Engineer: The target is a Spy/CpxP family protein refolding chaperone from Paraburkholderia.

Target sequence: MKELHAELKITPAEEDQWAKVADVMRNHAKTVDDLIQRRHDNAQQQNAVENLQSWNEIARANAEGSKAMLDAFSALYTSMPDSQKKLADAAFRPTEAHTK

Starting antibody Fv: VH: EVQLVESGAEVKKPGASVKVSCKASGYTFTYGYMHWVRQAPGQRLEWMGWIYTILGTTKYSQKFQDRVTITRDTSASTAYMELSSLRSEDTAIYYCARTPGYTFFNIGDLSLNALDYWGQGTLVTVSS VL: QSALTQPASVSGSPGQSITISCTGTSSDLGGNYYVSWFQQHPGKAPKLMLYDDSKRASGVSSRFSGSKSGNTASLTISGLQAEDEADYYCSSSKYRSKTVFGGGTKLTVL

This is the structural model for those sequences.
Amino acid sequence: MKELHAELKITPAEEDQWAKVADVMRNHAKTVDDLIQRRHDNAQQQNAVENLQSWNEIARANAEGSKAMLDAFSALYTSMPDSQKKLADAAFRPTEAHTK
Amino acid sequence: EVQLVESGAEVKKPGASVKVSCKASGYTFTYGYMHWVRQAPGQRLEWMGWIYTILGTTKYSQKFQDRVTITRDTSASTAYMELSSLRSEDTAIYYCARTPGYTFFNIGDLSLNALDYWGQGTLVTVSS
Amino acid sequence: QSALTQPASVSGSPGQSITISCTGTSSDLGGNYYVSWFQQHPGKAPKLMLYDDSKRASGVSSRFSGSKSGNTASLTISGLQAEDEADYYCSSSKYRSKTVFGGGTKLTVL
Repeated sequence: MKELHAELKITPAEEDQWAKVADVMRNHAKTVDDLIQRRHDNAQQQNAVENLQSWNEIARANAEGSKAMLDAFSALYTSMPDSQKKLADAAFRPTEAHTK
Repeated sequence: EVQLVESGAEVKKPGASVKVSCKASGYTFTYGYMHWVRQAPGQRLEWMGWIYTILGTTKYSQKFQDRVTITRDTSASTAYMELSSLRSEDTAIYYCARTPGYTFFNIGDLSLNALDYWGQGTLVTVSS
Repeated sequence: QSALTQPASVSGSPGQSITISCTGTSSDLGGNYYVSWFQQHPGKAPKLMLYDDSKRASGVSSRFSGSKSGNTASLTISGLQAEDEADYYCSSSKYRSKTVFGGGTKLTVL
């Protein structure tokens, strides 16, 4: 497994901007995790419309989290030296770690 | 490859505490939950609790809630289980096991409840 | 502490099919709960075989199948082989819930 902070080799000078990225990731995780739990808790009671509403809430939360991540990470990325940008580019390529 | 590697066997006296570590590799440690499950010799599997690794929030079995503390160090990709006030009946193999969690790249219910990868187990022996 | 009920032992001959049951209640297995099955050989950690009642884990033979009806889940192993001899555990959970294990079933291949 790769820890993103270590994988990017975040420097002491970058820690304040990294803290904003980390906050975005934690806030996104909390928001989506709470919505997933509510969806699972209500599974037997939901009609088709309520089921679609539940998925819509998760999709919107993911879109908002992705935008917040883009904003926070872009600021950090812009300040990175080229060698560090190469680490970041590799970390975000679509080759996913196995999550099944 | 996903791997969960636990710390070595422990021998403890009654009344002591033990802290078992579980180092994760091959996946993003902050995506999901780490569980602790124990198995006394010849006995069934017994769930102790979980930690949501990104937030550090926990849920404990009612049986263990007064004596167990589950923590993690995200920078080391490691979860910990500490069991205090040890008794002889705490002699068991202690496993860590993960459930995958939601990610930016994975939206769905599949595998979110499955203990899909397990550590090798840590034998804790409590004897006077 | 609740536990799911499994038979203590089951046996079969090579090539046969066997079924292991896992019984709970509507508050710990029925309804919105998801059942997993684990295989454990002596001295080894449990291995996930099935999850979400009937889905096979990666790399698990199609000889293993699962189902759930009401408050009973079932693991079926077809074409029994010697290496299938092991202990089998069911579990039940929901998202972010506690996990409840069955008492385990020893499968003997005669």

Analyst: The structures and binding effects described here may be plausible, but all are predicted rather than measured.

Engineer: With each chain numbered sequentially, the first trial makes heavy L55W, heavy D109N and light G31T. What happens?

Analyst: The set is predicted to weaken binding. Heavy Leu55 originally rests against target Lys30, light Gly31 grazes target Gln44, and heavy Asp109 has no steady contact. The variant cannot be placed reliably on the target, so its new contacts are unknown and no single change can be blamed.

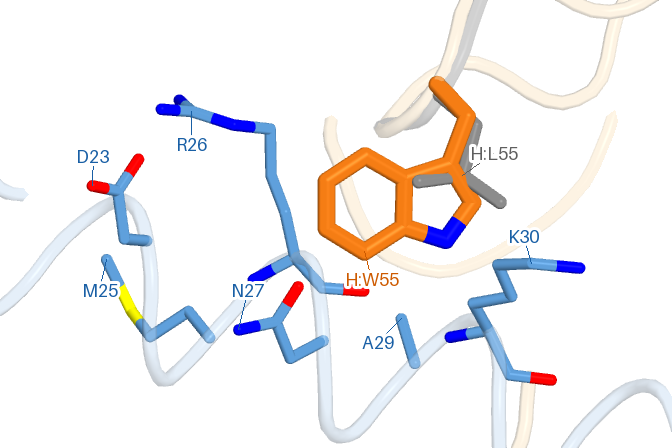
Heavy L55W is overlaid on the earlier pose near target Arg26, Ala29 and Lys30, with the old side chain gray, the new one orange and target residues blue. Dashes in these pictures mark polar contacts in a single prediction; some don't hold up in repeat predictions, and the text doesn't count them.

Engineer: What about heavy Y52H with heavy F105G?

Analyst: Computed binding stays about level, so the starting design remains the best design so far. In heavy CDR2, Tyr52 lies against target Asp33, whereas His52 only brushes Asp33 and Ala29. In heavy CDR3, Phe105 has no steady partner, but Gly105 makes a backbone hydrogen bond to target Asn62. The pose also shifts, bringing heavy Tyr31 against target His28 and Ala29. These gains and losses may cancel.

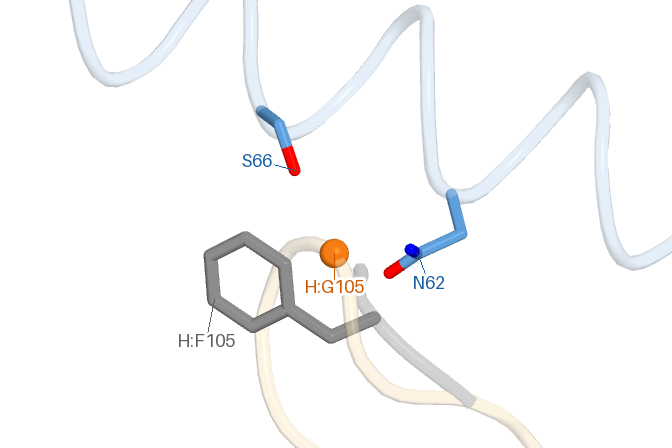
Heavy F105G is shown near target Asn62 and Ser66, with the old binder overlaid on the new pose.

Engineer: How does light Y95L fare alone?

Analyst: It is a predicted loss. Light Tyr95, in CDR3, hydrogen-bonds to target Asp33 and lies along Asp33, Ile36, Gln37 and His40, on one face of a helix. The leucine variant has no dependable pose. Leucine lacks both the hydroxyl and the broad ring, so it probably cannot serve this partly polar surface as well.

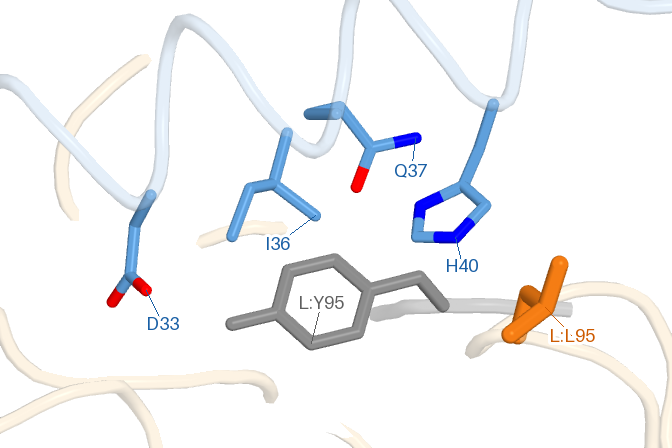
Light Y95L is shown with target Asp33, Ile36, Gln37 and His40.

Engineer: And heavy S111K?

Analyst: That is expected to hurt. Heavy Ser111, in CDR3, just reaches target Lys100. A long, positive side chain near another lysine could cause repulsion or crowding, though the variant's placement is too uncertain to show either.

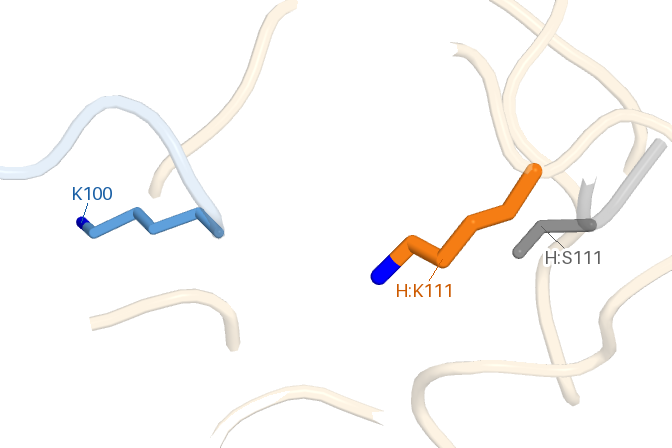
Heavy S111K is shown beside target Lys100.

Engineer: What does heavy F105K do?

Analyst: Computed binding goes down. Heavy Phe105 has no consistent contact with the target, and the lysine variant has no reliable pose, so the contacts do not explain this. Glycine is tolerated here alongside heavy Y52H, which hints that adding lysine matters more than removing the ring.

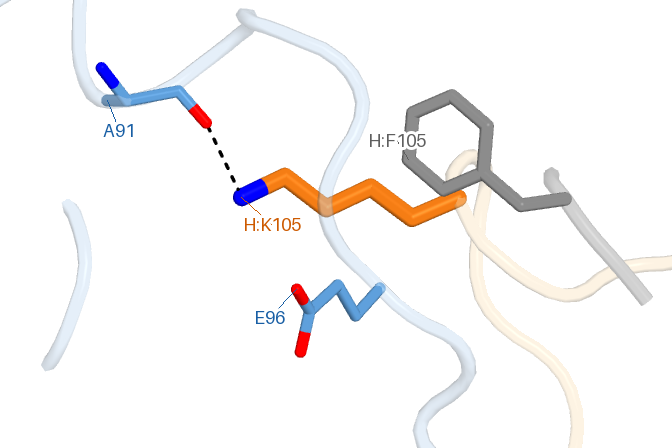
Heavy F105K is shown with target Ala91 and Glu96.

Engineer: Suppose heavy F104P comes with light K94T and light Y95K.

Analyst: Together they are predicted to diminish binding. Heavy Phe104, in CDR3, sits against target His28, Gly65, Ser66 and Met69, while light Lys94 has no steady partner. The new arrangement is unresolved. Proline removes a ring and constrains the backbone, and light Tyr95 loses its ring too, so two broad contacts are probably compromised at once.

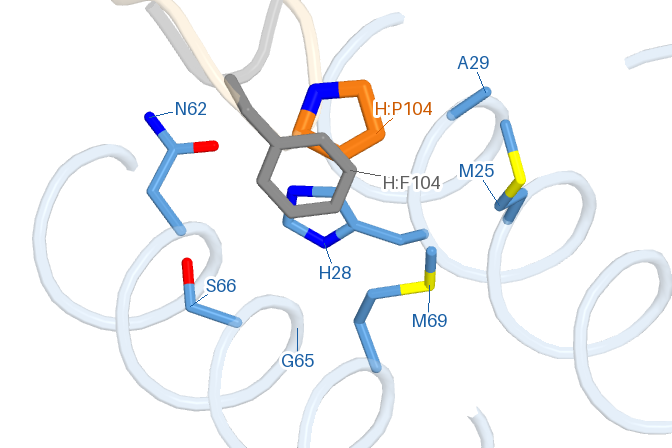
Heavy F104P is shown among target His28, Gly65, Ser66 and Met69.

Engineer: What comes of heavy L55E, Y102R and Y117E?

Analyst: They give a predicted loss. Heavy Tyr102, in CDR3, covers target His28, Val32 and Ile36, heavy Leu55 meets target Lys30, and heavy Tyr117 skims target Lys100. No trustworthy pose emerges with the three charged replacements. Arginine seems poorly suited to a valine and isoleucine patch, but its effect is not isolated.

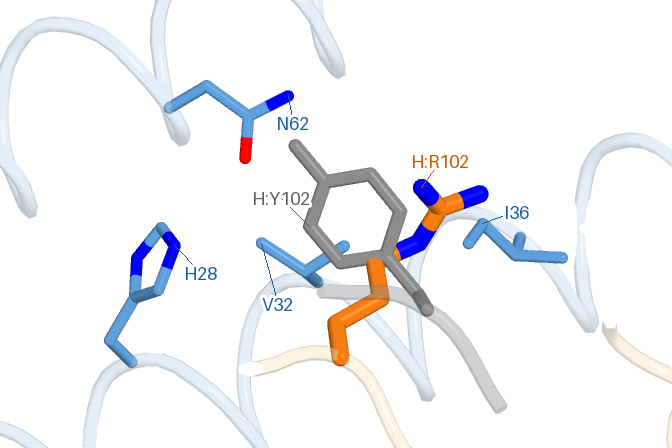
Heavy Y102R is shown with target His28, Val32, Ile36 and Asn62.

Engineer: And heavy Y102F by itself?

Analyst: It is predicted to strengthen binding, and this becomes the best design so far. Heavy Phe102 keeps the contacts with target His28, Val32 and Ile36 and adds Ala29 and Asp33. Only a hydroxyl is removed, which may let the ring settle more closely onto a largely nonpolar patch. Two hydrogen bonds also appear, from the heavy Phe104 backbone to target Asn62 and from light Asn32 to the backbone of target Asp41.

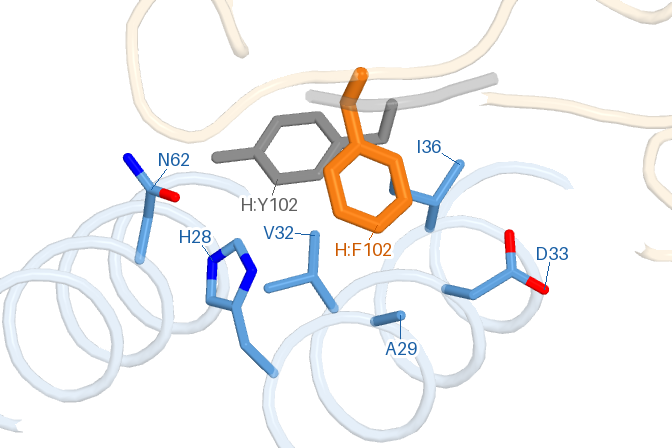
Heavy Y102F is shown with target His28, Ala29, Val32, Asp33 and Ile36.

Engineer: On that design, what do heavy Y33K, I54W and L55D do?

Analyst: Computed binding goes down sharply. Beforehand, heavy Tyr33 in CDR1 hydrogen-bonds to target Asp33. In heavy CDR2, Ile54 touches target Met25, Arg26 and Ala29, and Leu55 touches target Arg26 and Lys30. The variant cannot be positioned with confidence. Aspartate might seem to suit those basic residues, but leucine may be using their hydrocarbon stems, and tryptophan may be too bulky next door.

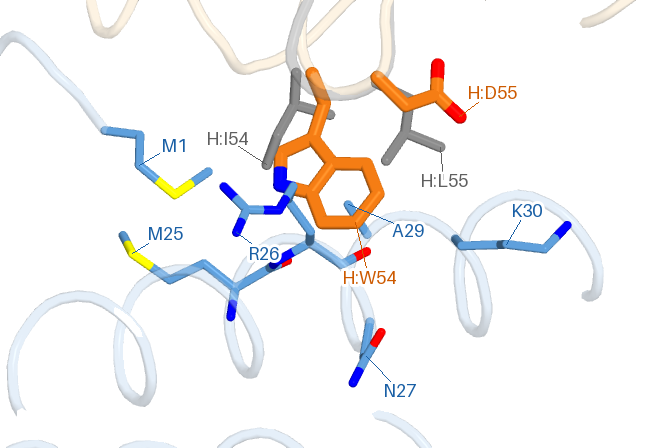
Heavy I54W and L55D are overlaid on the earlier pose near target Met25, Arg26, Ala29 and Lys30.

Engineer: How about heavy Y33R, Y52S and L112G?

Analyst: That combination is expected to hurt. Heavy Tyr33 and Tyr52 both engage target Asp33, and heavy Leu112 in CDR3 leans on target His40. None of their replacements holds a steady contact, and heavy Phe102 also loses touch with Asp33. Serine and glycine probably leave too little side chain to reach the helix.

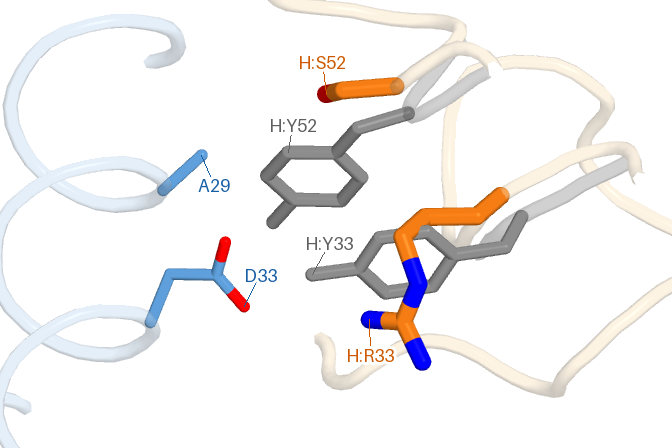
Heavy Y52S and Y33R are shown with target Ala29 and Asp33.

Engineer: What follows from heavy Y33F, heavy L112M and light G31D?

Analyst: A large predicted loss follows, with no reliable pose. Phenylalanine cannot make the hydrogen bond that heavy Tyr33 offers target Asp33. Methionine puts a more flexible chain where heavy Leu112 meets target His40, and aspartate adds charge where light Gly31 grazes target Gln44. The missing hydrogen bond is a plausible cause, but an unproven one.

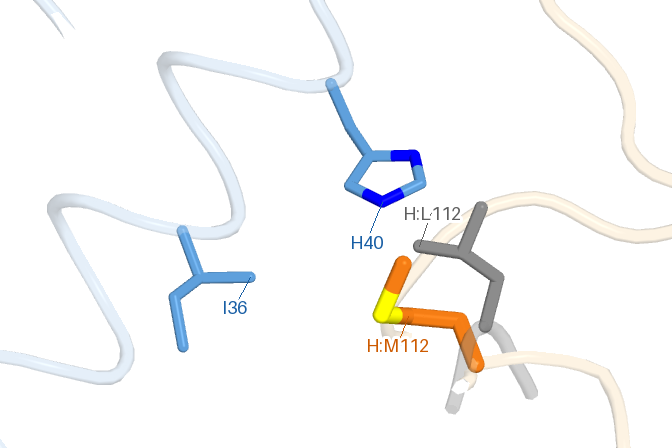
Heavy L112M is shown with target Ile36 and His40.

Engineer: What if heavy Y33R is paired with heavy T103S?

Analyst: The pair is predicted to boost binding, and both changes join heavy Y102F in the best design so far. Heavy Arg33 replaces the tyrosine's hydrogen bond with a salt bridge to target Asp33. Heavy Thr103 only brushes target Asn62, and serine brushes Asn62 and His28. Charge pairing is an attractive explanation, although the two changes are not separated. Unlike the earlier Arg33 variant, this one retains heavy Tyr52 and Leu112.

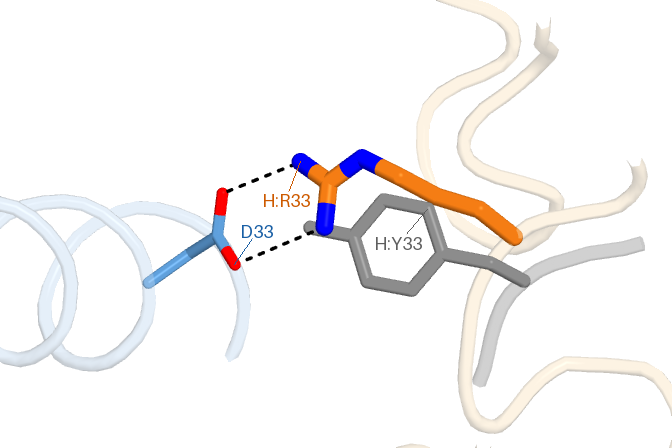
Heavy Y33R is shown beside target Asp33.

Engineer: From there, what about heavy T53D, heavy F102W and light K94S?

Analyst: They are predicted to weaken binding. Heavy Trp102 keeps four of phenylalanine's partners but loses target Asp33. Heavy position 53 has no steady contact either way, and light Ser94 gives up a faint touch on target Asp41. Elsewhere, heavy Ile54 loses target Met25, while heavy Tyr31 and Tyr52 gain contacts with target Ala29, and heavy Phe105 with target Phe92. Such mixed contacts do not clearly explain the loss.

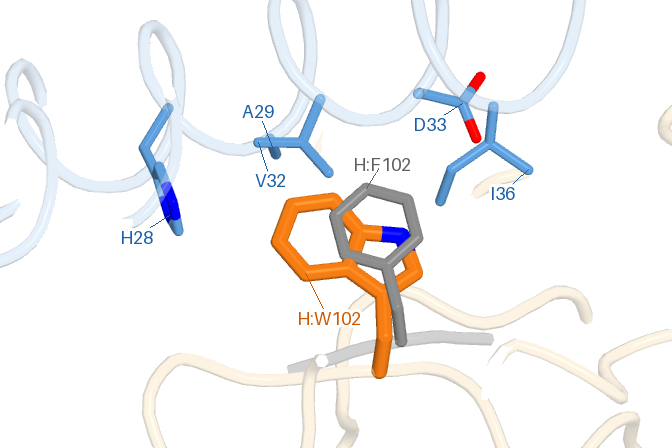
Heavy F102W is shown with target His28, Ala29, Val32, Asp33 and Ile36.

Engineer: How do heavy Y52F and light Y95K fare?

Analyst: They are expected to hurt badly. Both original tyrosines touch target Asp33, and the variant has no dependable placement. Lysine could in principle pair with that aspartate, but it is unlikely to replace the light Tyr95 ring along target Ile36, Gln37 and His40. That reading agrees with the loss from light Y95L alone.

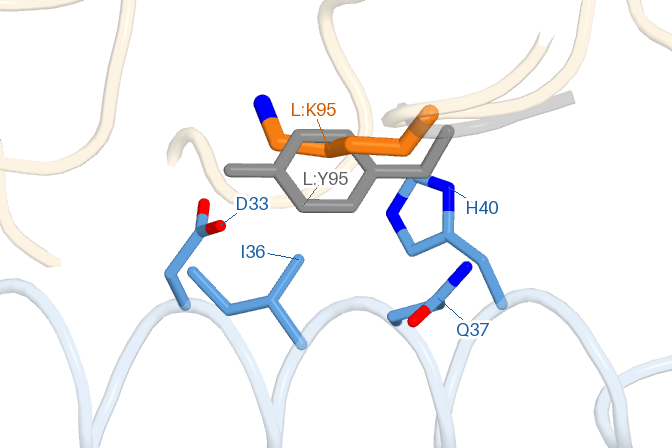
Light Y95K is overlaid on the earlier pose with target Asp33, Ile36, Gln37 and His40.

Engineer: And heavy I54Y with light R96T?

Analyst: Computed binding falls steeply. Light Arg96, in CDR3, forms salt bridges with target Asp33 and Asp34 and hydrogen-bonds to Gln37. Heavy Ile54 fits against target Met1, Met25, Arg26 and Ala29. The new contacts are uncertain, but short, neutral threonine cannot keep those bridges, and tyrosine may crowd the isoleucine's site. Either could contribute.

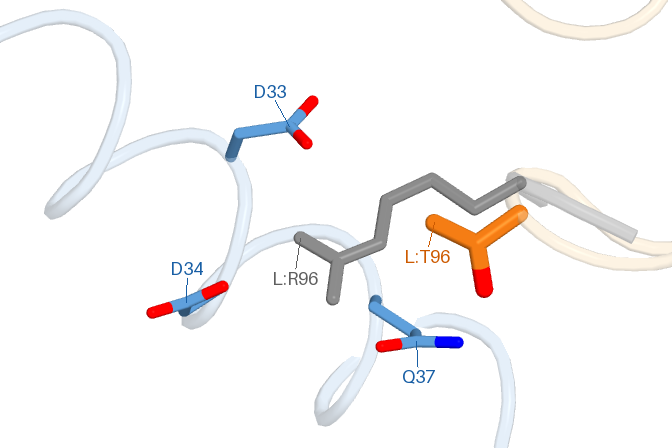
Light R96T is overlaid on the earlier pose with target Asp33, Asp34 and Gln37.

Engineer: What happens with heavy Y52S, T53D and F102W?

Analyst: The trio is predicted to diminish binding greatly. Heavy Ser52 loses the tyrosine's contact with target Asp33, and heavy Asp53 finds no partner. Heavy Trp102 keeps the phenylalanine's contacts and even hydrogen-bonds to Asp33, but the heavy Arg33 salt bridge disappears. Arg33 lacks that bridge in both trials containing Ser52, suggesting that a ring at position 52 helps hold the charged pair together.

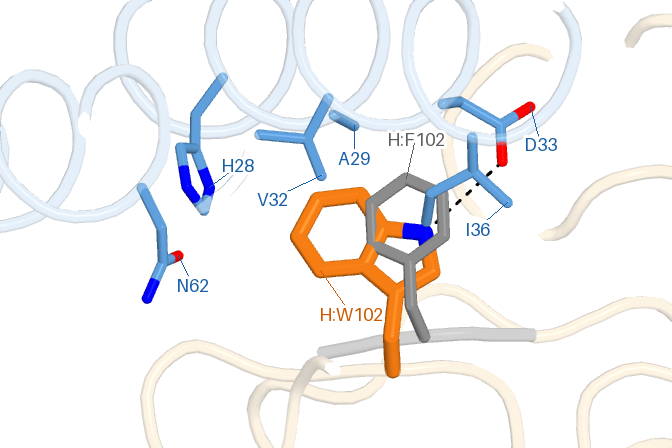
Heavy F102W is shown among target His28, Val32, Asp33, Ile36 and Asn62.

Engineer: What about heavy G32P, heavy Y52F and light G31D?

Analyst: Computed binding goes up, and all three are carried into the best design so far. Heavy Phe52 keeps target Asp33 and adds Ala29. Neither CDR1 glycine has a steady contact beforehand, whereas heavy Pro32 now grazes target Met1 and light Asp31 rests against target Gln44. Heavy Phe29 also gains target Leu4 and Phe92, and heavy Val2 gains target Lys100, perhaps because proline stiffens its loop. The credit cannot be divided, but Y52F and G31D both appear in earlier losses, so a losing combination need not condemn each member.

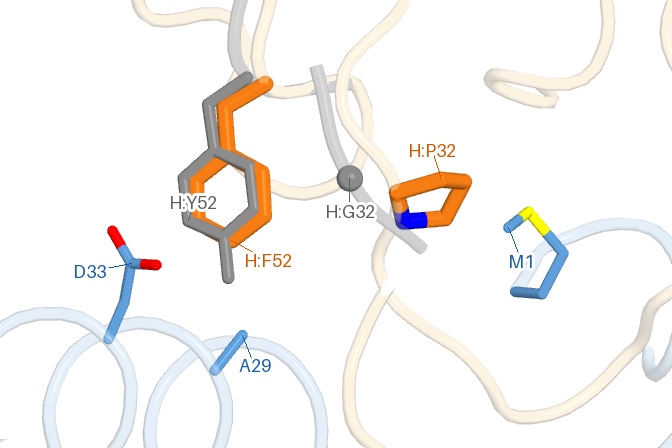
Heavy Y52F and G32P are shown with target Met1, Ala29 and Asp33.

Engineer: And heavy F104Y, heavy L112F and light Y95A?

Analyst: That is a large predicted loss. Light Ala95 keeps only target Gln37, giving up Ile36, His40 and the hydrogen bond to Asp33. Heavy Tyr104 gains a hydrogen bond to target His28 but loses Met25, Gly65 and the bond to Asn62, while heavy Tyr31 loses its hold on His28. Heavy Phe112 extends from target Ile36 to Gln37 and His40, apparently without making up the difference.

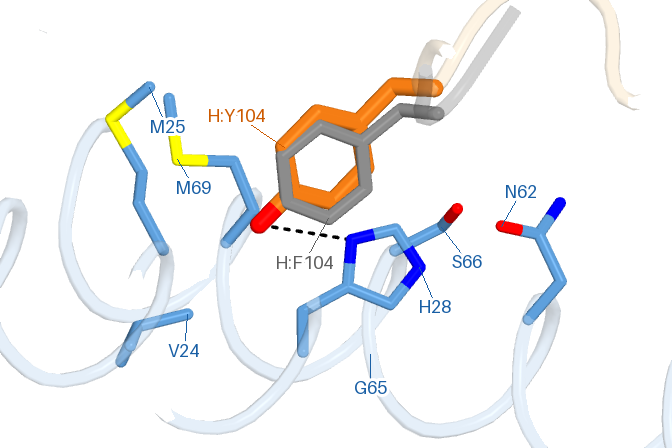
Heavy F104Y is shown with target Met25, His28, Asn62, Gly65, Ser66 and Met69.

Engineer: Which design comes out best overall?

Analyst: It carries heavy G32P, Y33R, Y52F, Y102F and T103S with light G31D, and its predicted binding is far stronger than that of the start.

Final design: VH: EVQLVESGAEVKKPGASVKVSCKASGYTFTYPRMHWVRQAPGQRLEWMGWIFTILGTTKYSQKFQDRVTITRDTSASTAYMELSSLRSEDTAIYYCARTPGFSFFNIGDLSLNALDYWGQGTLVTVSS VL: QSALTQPASVSGSPGQSITISCTGTSSDLGDNYYVSWFQQHPGKAPKLMLYDDSKRASGVSSRFSGSKSGNTASLTISGLQAEDEADYYCSSSKYRSKTVFGGGTKLTVL

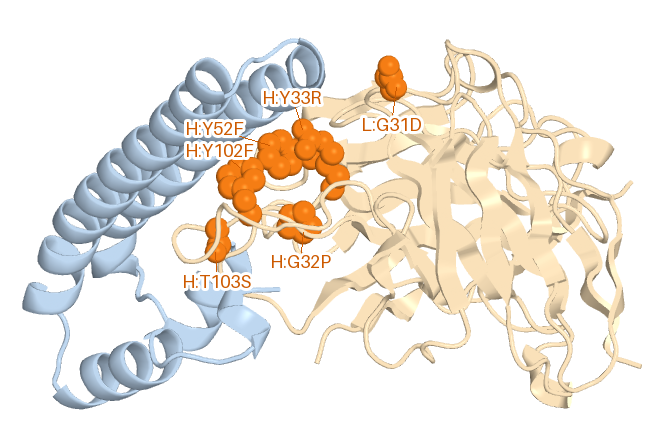
The whole final complex is shown with the target pale blue, the binder pale orange and side chains that differ from the start as orange spheres.

Engineer: What does this target want from a binder?

Analyst: The predictions favor aromatic rings and well-placed positive charges along the target helix from Met25 to His40. Target Asp33 is the hub, taking salt bridges from heavy Arg33 and light Arg96 and a hydrogen bond from light Tyr95, with a ring at heavy 52 alongside. Phenylalanine is favored at heavy 102, over target Val32 and Ile36. Only heavy Phe102 and light Tyr95 have support from single changes among these choices.

Combined changes also suggest keeping heavy Phe104 against target His28 and Met69, and aliphatic heavy Ile54, Leu55 and Leu112 along the helix. The predictions disfavor replacing light Tyr95 or Arg96, shrinking heavy 52 to serine, enlarging heavy 102 to tryptophan, putting charges at the nonpolar contacts, and adding lysine at heavy 105 or 111.